Redesigning a minibinder against a Desulfobulbus YfiR family protein

A helical phenylalanine, within reach of several of the binder's hydrophobic side chains, is the landmark of this site on the Desulfobulbus YfiR family protein. Nearby lie leucines, lysines and a strand carrying an arginine. All structures and binding effects described here are computed, and only experiment could confirm them.

Target: MHAKPFITALLTALFLFLGTSLSKADSPELEYKVKAAFLLNFAKFTAWPLPAENTPGPFTLCVLGTDPFGQSLDGLAEKQINGNNIEIRRTASSAAIGQCRLVFVSKSEQADLQKVLRLTAGHPIVTVSDMEGFAAAGGTIEFKNKEGRLSFIINNTKARMNGLRFSSSLLTLALEVL

Starting binder, 76 residues: MKESKAKAELRRLLKENGEGVDKDWFEAFIDVFPDDLVEKLLNGSPEAKKELEKYFGPSIADMFIRMVKKVKEKSK

The predicted pose of the binder on its target:
Amino acid sequence: MHAKPFITALLTALFLFLGTSLSKADSPELEYKVKAAFLLNFAKFTAWPLPAENTPGPFTLCVLGTDPFGQSLDGLAEKQINGNNIEIRRTASSAAIGQCRLVFVSKSEQADLQKVLRLTAGHPIVTVSDMEGFAAAGGTIEFKNKEGRLSFIINNTKARMNGLRFSSSLLTLALEVL
Amino acid sequence: MKESKAKAELRRLLKENGEGVDKDWFEAFIDVFPDDLVEKLLNGSPEAKKELEKYFGPSIADMFIRMVKKVKEKSK
């Protein structure tokens, strides 16, 4: 039984080594790639008023404020929504969002949120943000990140007031529908 | 741009056996997911649910798991 001390020391060292193993961690790139895929689906599962359907041109997706997506939106430019190409616009000016079908409102816009909501009120524009309280304030869709897990809240009352309709399949996946 | 064998197989299963809105939901995410997550989904690995729950709430994670299981079962 002279090998017991050596075996015990080896097993202890192995446990310490295994305890330092790190799985591939979540990255901000993956988070915003996932959010970008959600933006595509939010648009695909929104019904727009008929005049917007008869307007020739691309589906304009806007990022208002500091862009958290970076390259994570690049794949969307290769996709289509109802046969329309996607045009991605990045702007710092809320005055420029009137042409957008969907606007991602960055957290950088928190101080100006009420202005953004006034500019989009009564217009068929889907507003999306990961800003806490966005949906309750009158935004359309709020990403929720609870303990690193992504879900979303939909303000369907506000969407309908703005002439938007979401499919039942989208509403069923929401954490909460207001 | 060359997609992985796992992603190509999942696209094939969705095209052949996928239904309506659920198919469209999943297609938006295939390119986003890491290749090893897609492999775990196709293999029915319990690790797939754990990986999805790092990023999604239980309702969305369960939707993805159920969808892959459904389209695989139709291929029998």

That phenylalanine is the target's Phe38, contacted by the binder's Trp25, Phe29, Phe56 and Ile60. Each variant is built on and compared with the template, the best design so far. Swapped residues are always the binder's, and the partners they touch are the target's.

1. K54R+Y55L. Lys54 only grazes Asp26, Gly148 and Arg149, while Tyr55 rests against Leu30 and forms a backbone hydrogen bond with Leu150. The pair is predicted to be neutral, so the template stays. Arg54 gains a salt bridge with Asp26, and Leu55 keeps the backbone bond but leaves Leu30. The binder's Gly57 also loses its backbone bond to Leu150, so gains and losses may cancel.

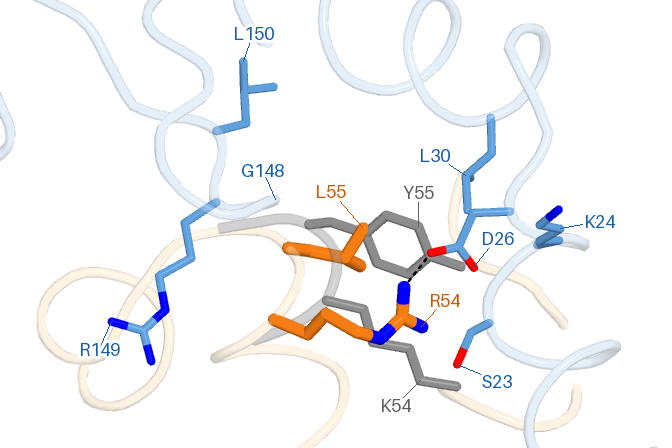
Y55L and K54R near the target's Asp26, Leu30 and Leu150, with old side chains gray, new ones orange and target residues blue. Only one of the repeated predictions is pictured each time, with dashes for its possible hydrogen bonds; some don't hold up in repeat predictions, and the text doesn't count them.

2. F29M+E53I. Phe29, in helix 2, lies against Ala37 and Phe38, and Glu53 makes a hydrogen bond to Arg149 involving the backbone. The predicted effect is negative. The model cannot place this variant reliably, so new contacts are unknown, but flexible methionine may be a poor substitute for a flat ring.

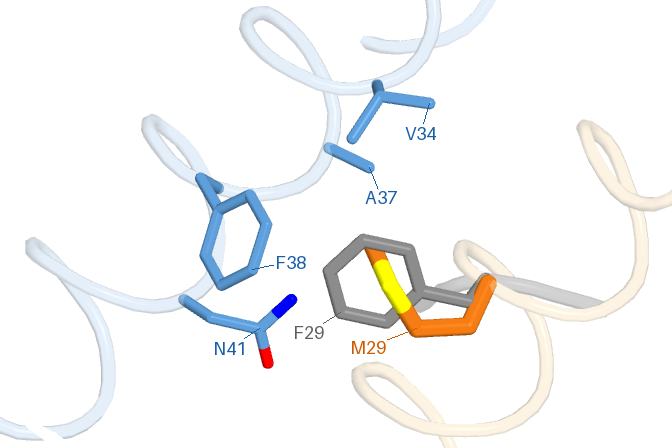
F29M with the target's Val34, Ala37, Phe38 and Asn41.

3. F29I+K54N. These replace the ring on Ala37 and Phe38 and the lysine that skims Arg149. By the model, the variant is much less likely to bind. No dependable arrangement emerges. Since Lys54 makes so little contact, the branched isoleucine at 29 is the likelier culprit.

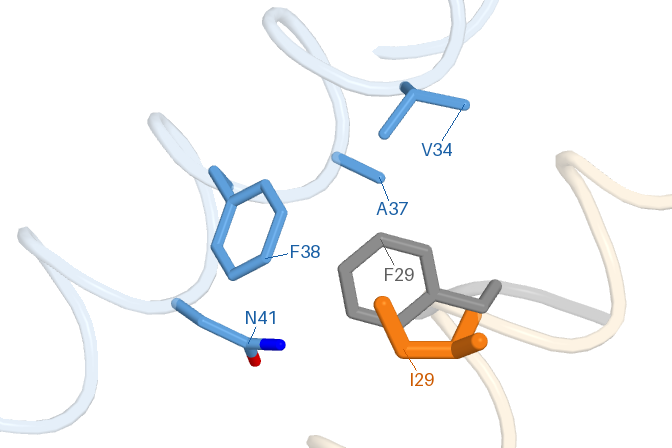
F29I laid onto the earlier design's pose, near the target's Ala37 and Phe38.

4. Y55Q+F56W. Tyr55 covers Leu30, and Phe56, in the following loop, sits against Val34 and Phe38. The swaps are predicted to be deleterious, with the binder's placement uncertain. Glutamine offers a leucine little nonpolar surface, and tryptophan may be too bulky; either could be responsible.

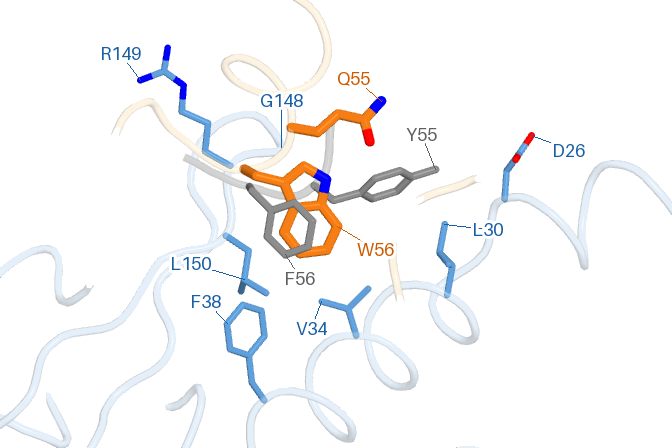
F56W and Y55Q near the target's Leu30, Val34 and Phe38.

5. F29Y+Y55F. A hydroxyl is added to the ring touching Ala37 and Phe38, and removed from the ring touching Leu30. The predicted effect is negative. Both rings keep their partners, and Phe55 adds Val34. However, the binder's Gly57 loses its bond to Leu150 and its Ile60 parts from Phe152, suggesting a subtly poorer fit along the strand.

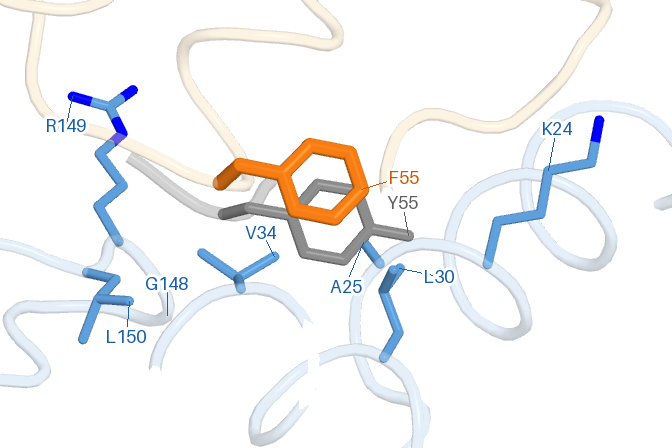
Y55F near the target's Leu30, Val34 and Leu150.

6. F56K+I60L. Both original residues touch Phe38, with Phe56 also reaching Val34 and Ile60 reaching Phe152. This combination is predicted to be strongly deleterious. The model finds no convincing complex, plausibly because lysine brings a charge into a hydrophobic cluster, though the leucine may contribute.

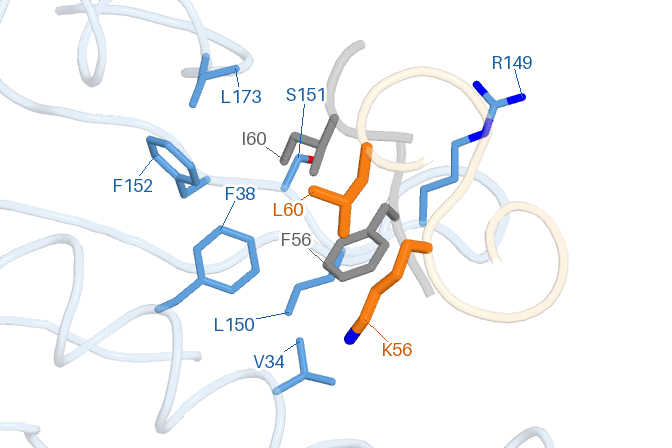
F56K and I60L near the target's Val34, Phe38 and Phe152.

7. W25L+F56V. Trp25 spans Phe38, Asn41, Phe45, Leu170 and Leu173, with a hydrogen bond to Asn41 involving the backbone; Phe56 covers Val34 and Phe38. The model makes binding less likely. Leu25 retains only Asn41, and Val56 is left with glancing contacts. The binder's Val21 and Phe29 lose Phe45 and Ala37, respectively, while its Asp24 gains a salt bridge with Lys44. The smaller side chains probably leave too much hydrophobic surface uncovered.

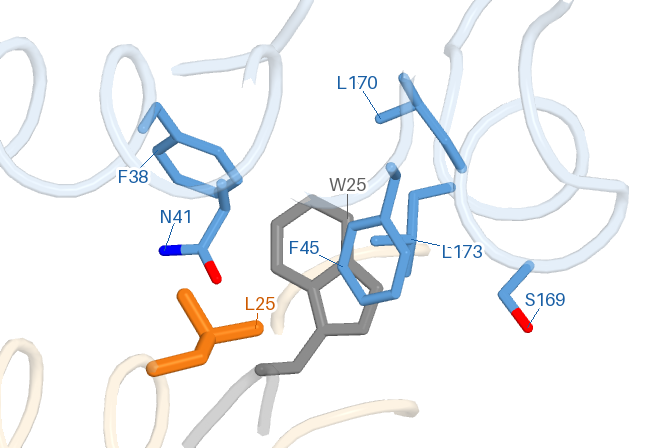
W25L with the target's Phe38, Asn41, Phe45, Leu170 and Leu173.

8. P58D+S59K. In helix 5, Pro58 brushes Arg149 and Ser59 has no consistent partner. The predicted effect is positive, and this variant becomes the template. Asp58 forms a salt bridge with Arg149, while Lys59 lies along Leu173 and hydrogen-bonds to the Ala174 backbone. Together they appear to put underused positions to work without disturbing the core.

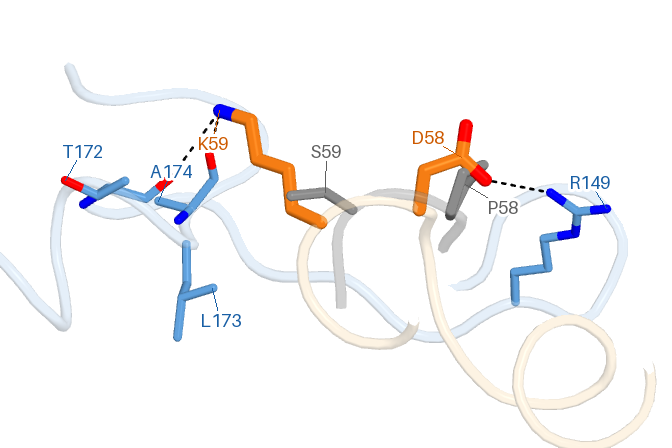
S59K and P58D near the target's Arg149, Leu173 and Ala174.

9. F29L+F56P. Both phenylalanines meet Phe38, one beside Ala37 and the other beside Val34. Replacing them is predicted to be highly deleterious, and the binder has no trustworthy position. The lost aromatic surface is a likely cause, and proline may also distort the loop.

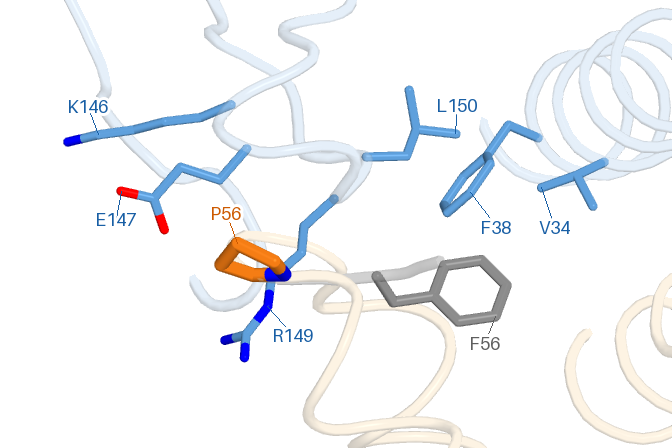
F56P laid onto the earlier design's pose, near the target's Val34, Phe38 and Leu150.

10. F29L+F56E. The same rings on Phe38 now give way to leucine and glutamate. The predicted effect is strongly negative. The binder shifts, with Leu29 hardly reaching Phe38 and Glu56 finding no stable partner. The target's Lys79 trades the binder's Asp31 for Asp24, and peripheral hydrophobic contacts are rearranged or lost. A carboxylate seems ill suited to this nonpolar patch.

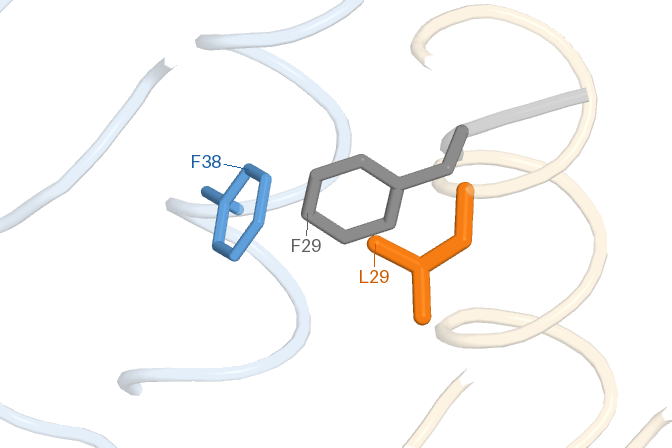
F29L near the target's Phe38, with the old binder laid onto the new pose.

11. G57P+M63L. Gly57 has its backbone bond with Leu150, and Met63 leans on Leu173. The predicted effect is neutral, leaving the template in place. Pro57, which has no amide hydrogen, gives up the bond but contacts Ser151. Leu63 keeps Leu173, and the binder's Ile60 loses Phe152. The backbone bond at 57 therefore looks dispensable here.

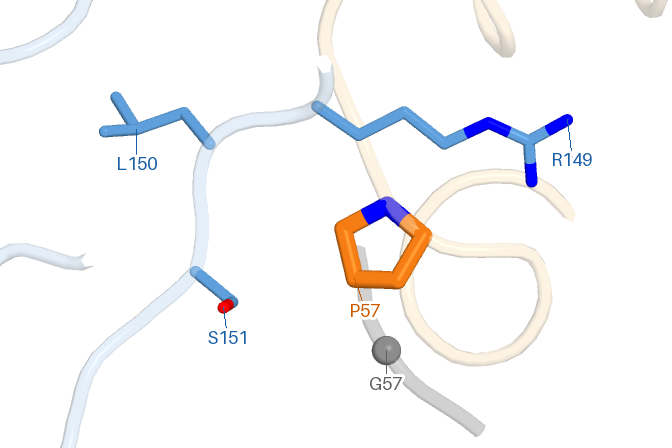
G57P beside the target's Arg149, Leu150 and Ser151.

12. F29V+D31T. Phe29 contacts Ala37 and Phe38, and Asp31 forms a salt bridge with Lys79. The result is far less likely to bind, by the model. Neither new residue holds a lasting contact. Valine is probably too short to replace the ring, and threonine lacks the charge to pair with lysine.

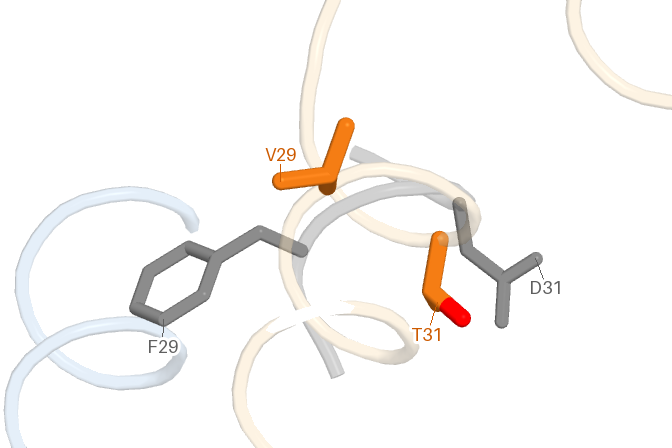
F29V and D31T, with the old binder laid onto the new pose and no target residue close enough to be drawn.

13. F29W+K59W. Tryptophans replace the ring on Ala37 and Phe38 and the lysine at Leu173 and Ala174. The pair is predicted to be severely deleterious, and no reliable complex results. Position 29 may have no room for a larger ring, although removing the lysine's amino group could also matter.

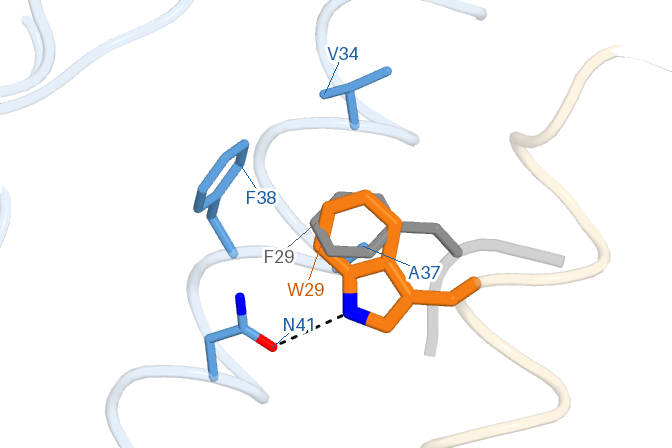
F29W with the target's Val34, Ala37, Phe38 and Asn41.

14. V21G+G57D. Val21 touches Phe45, and Gly57 bonds to the Leu150 backbone. These swaps are predicted to be beneficial, and both enter the template. Gly21 nearly lets go of Phe45, while Asp57 keeps the backbone bond and adds contact with Ser151. That addition may help, as might an aspartate capping the start of helix 5, but the two swaps cannot be separated.

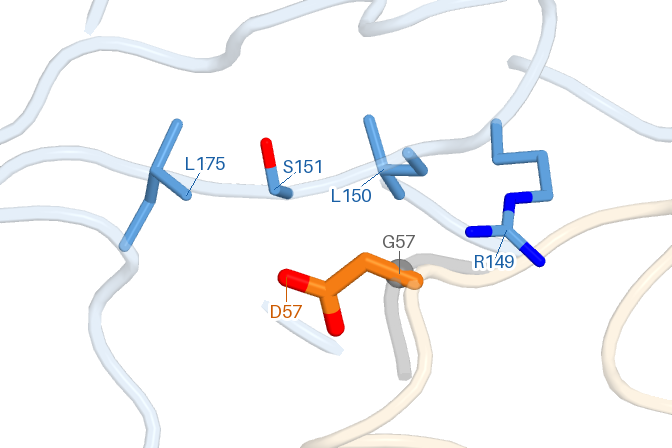
G57D near the target's Arg149, Leu150, Ser151 and Leu175.

15. D24T+I60V. In this template, Asp24 lies against Lys44 and forms a salt bridge with it, while Ile60 touches Phe38 and Phe152. The model finds binding about equally likely, and neither swap is kept. Thr24 loses the bridge but contacts Lys44 and Phe45; the shorter Val60 only skims Phe38 and Leu173. Either the new packing compensates or the lost contacts contribute little.

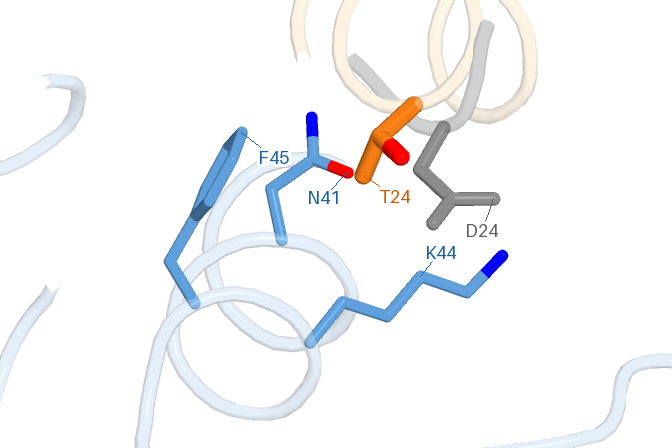
D24T with the target's Asn41, Lys44 and Phe45.

16. G21A+D24E. Gly21 has scant contact with Phe45, and Asp24 pairs with Lys44. The variant is predicted to be neutral, so the template stands. Both new residues reach Phe45 and Glu24 keeps the salt bridge, while the binder's Ala28 loses Leu40. Extra contact at this edge seems to offer little net gain.

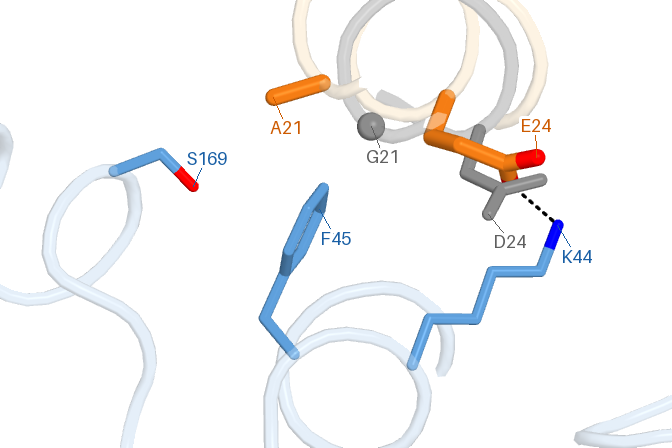
D24E and G21A near the target's Lys44 and Phe45.

17. Y55L+M63Q. Tyr55 touches Leu30 and bonds to the Leu150 backbone, and Met63 rests on Leu173. By the model, this variant is more likely to bind, and it becomes the template. Both new residues preserve those contacts. The binder's Phe56 gains a backbone hydrogen bond to Arg149, while its Asp24 loses the Lys44 bridge. The loop may sit better against the strand, but Y55L was part of a neutral pair in variant 1, so leucine alone cannot be credited.

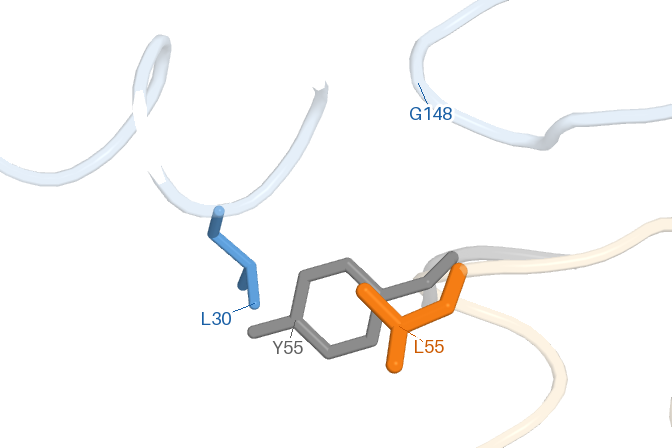
Y55L near the target's Leu30 and Gly148.

The best design overall is variant 17, carrying V21G+Y55L+G57D+P58D+S59K+M63Q. Its interface is modelled with confidence, and it is predicted to be far more likely to bind than the start.

Final binder: MKESKAKAELRRLLKENGEGGDKDWFEAFIDVFPDDLVEKLLNGSPEAKKELEKLFDDKIADQFIRMVKKVKEKSK

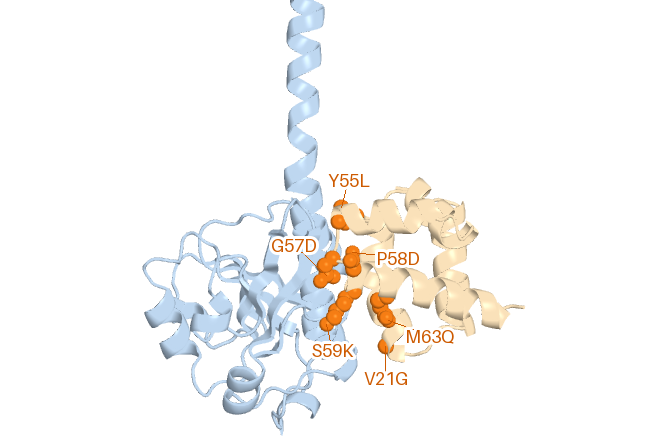
The final complex, with the target pale blue, the binder pale orange and side chains that differ from the start as orange spheres.

For this target, the predictions favor an aromatic core around its Phe38: binder Trp25 reaching across to Phe45, Leu170 and Leu173, Phe29 over Ala37, and Phe56 over Val34. Every variant altering one of these fared worse, although each carried a second swap. Smaller, larger or more polar replacements at 29 and 56 are best avoided, as is shrinking Trp25.

Around that core, the model favors a hydrophobic residue at binder position 55, facing Leu30 with its backbone paired to Leu150. It also favors aspartates at 57 and 58, by the target's Ser151 and Arg149, and a lysine at 59 reaching the Thr172 and Ala174 backbone. The bridge from binder Asp31 to Lys79 persists in the best design, though its value is never isolated. Binder positions 21, 24 and 63 look more forgiving, and 60 appears to accept isoleucine or valine.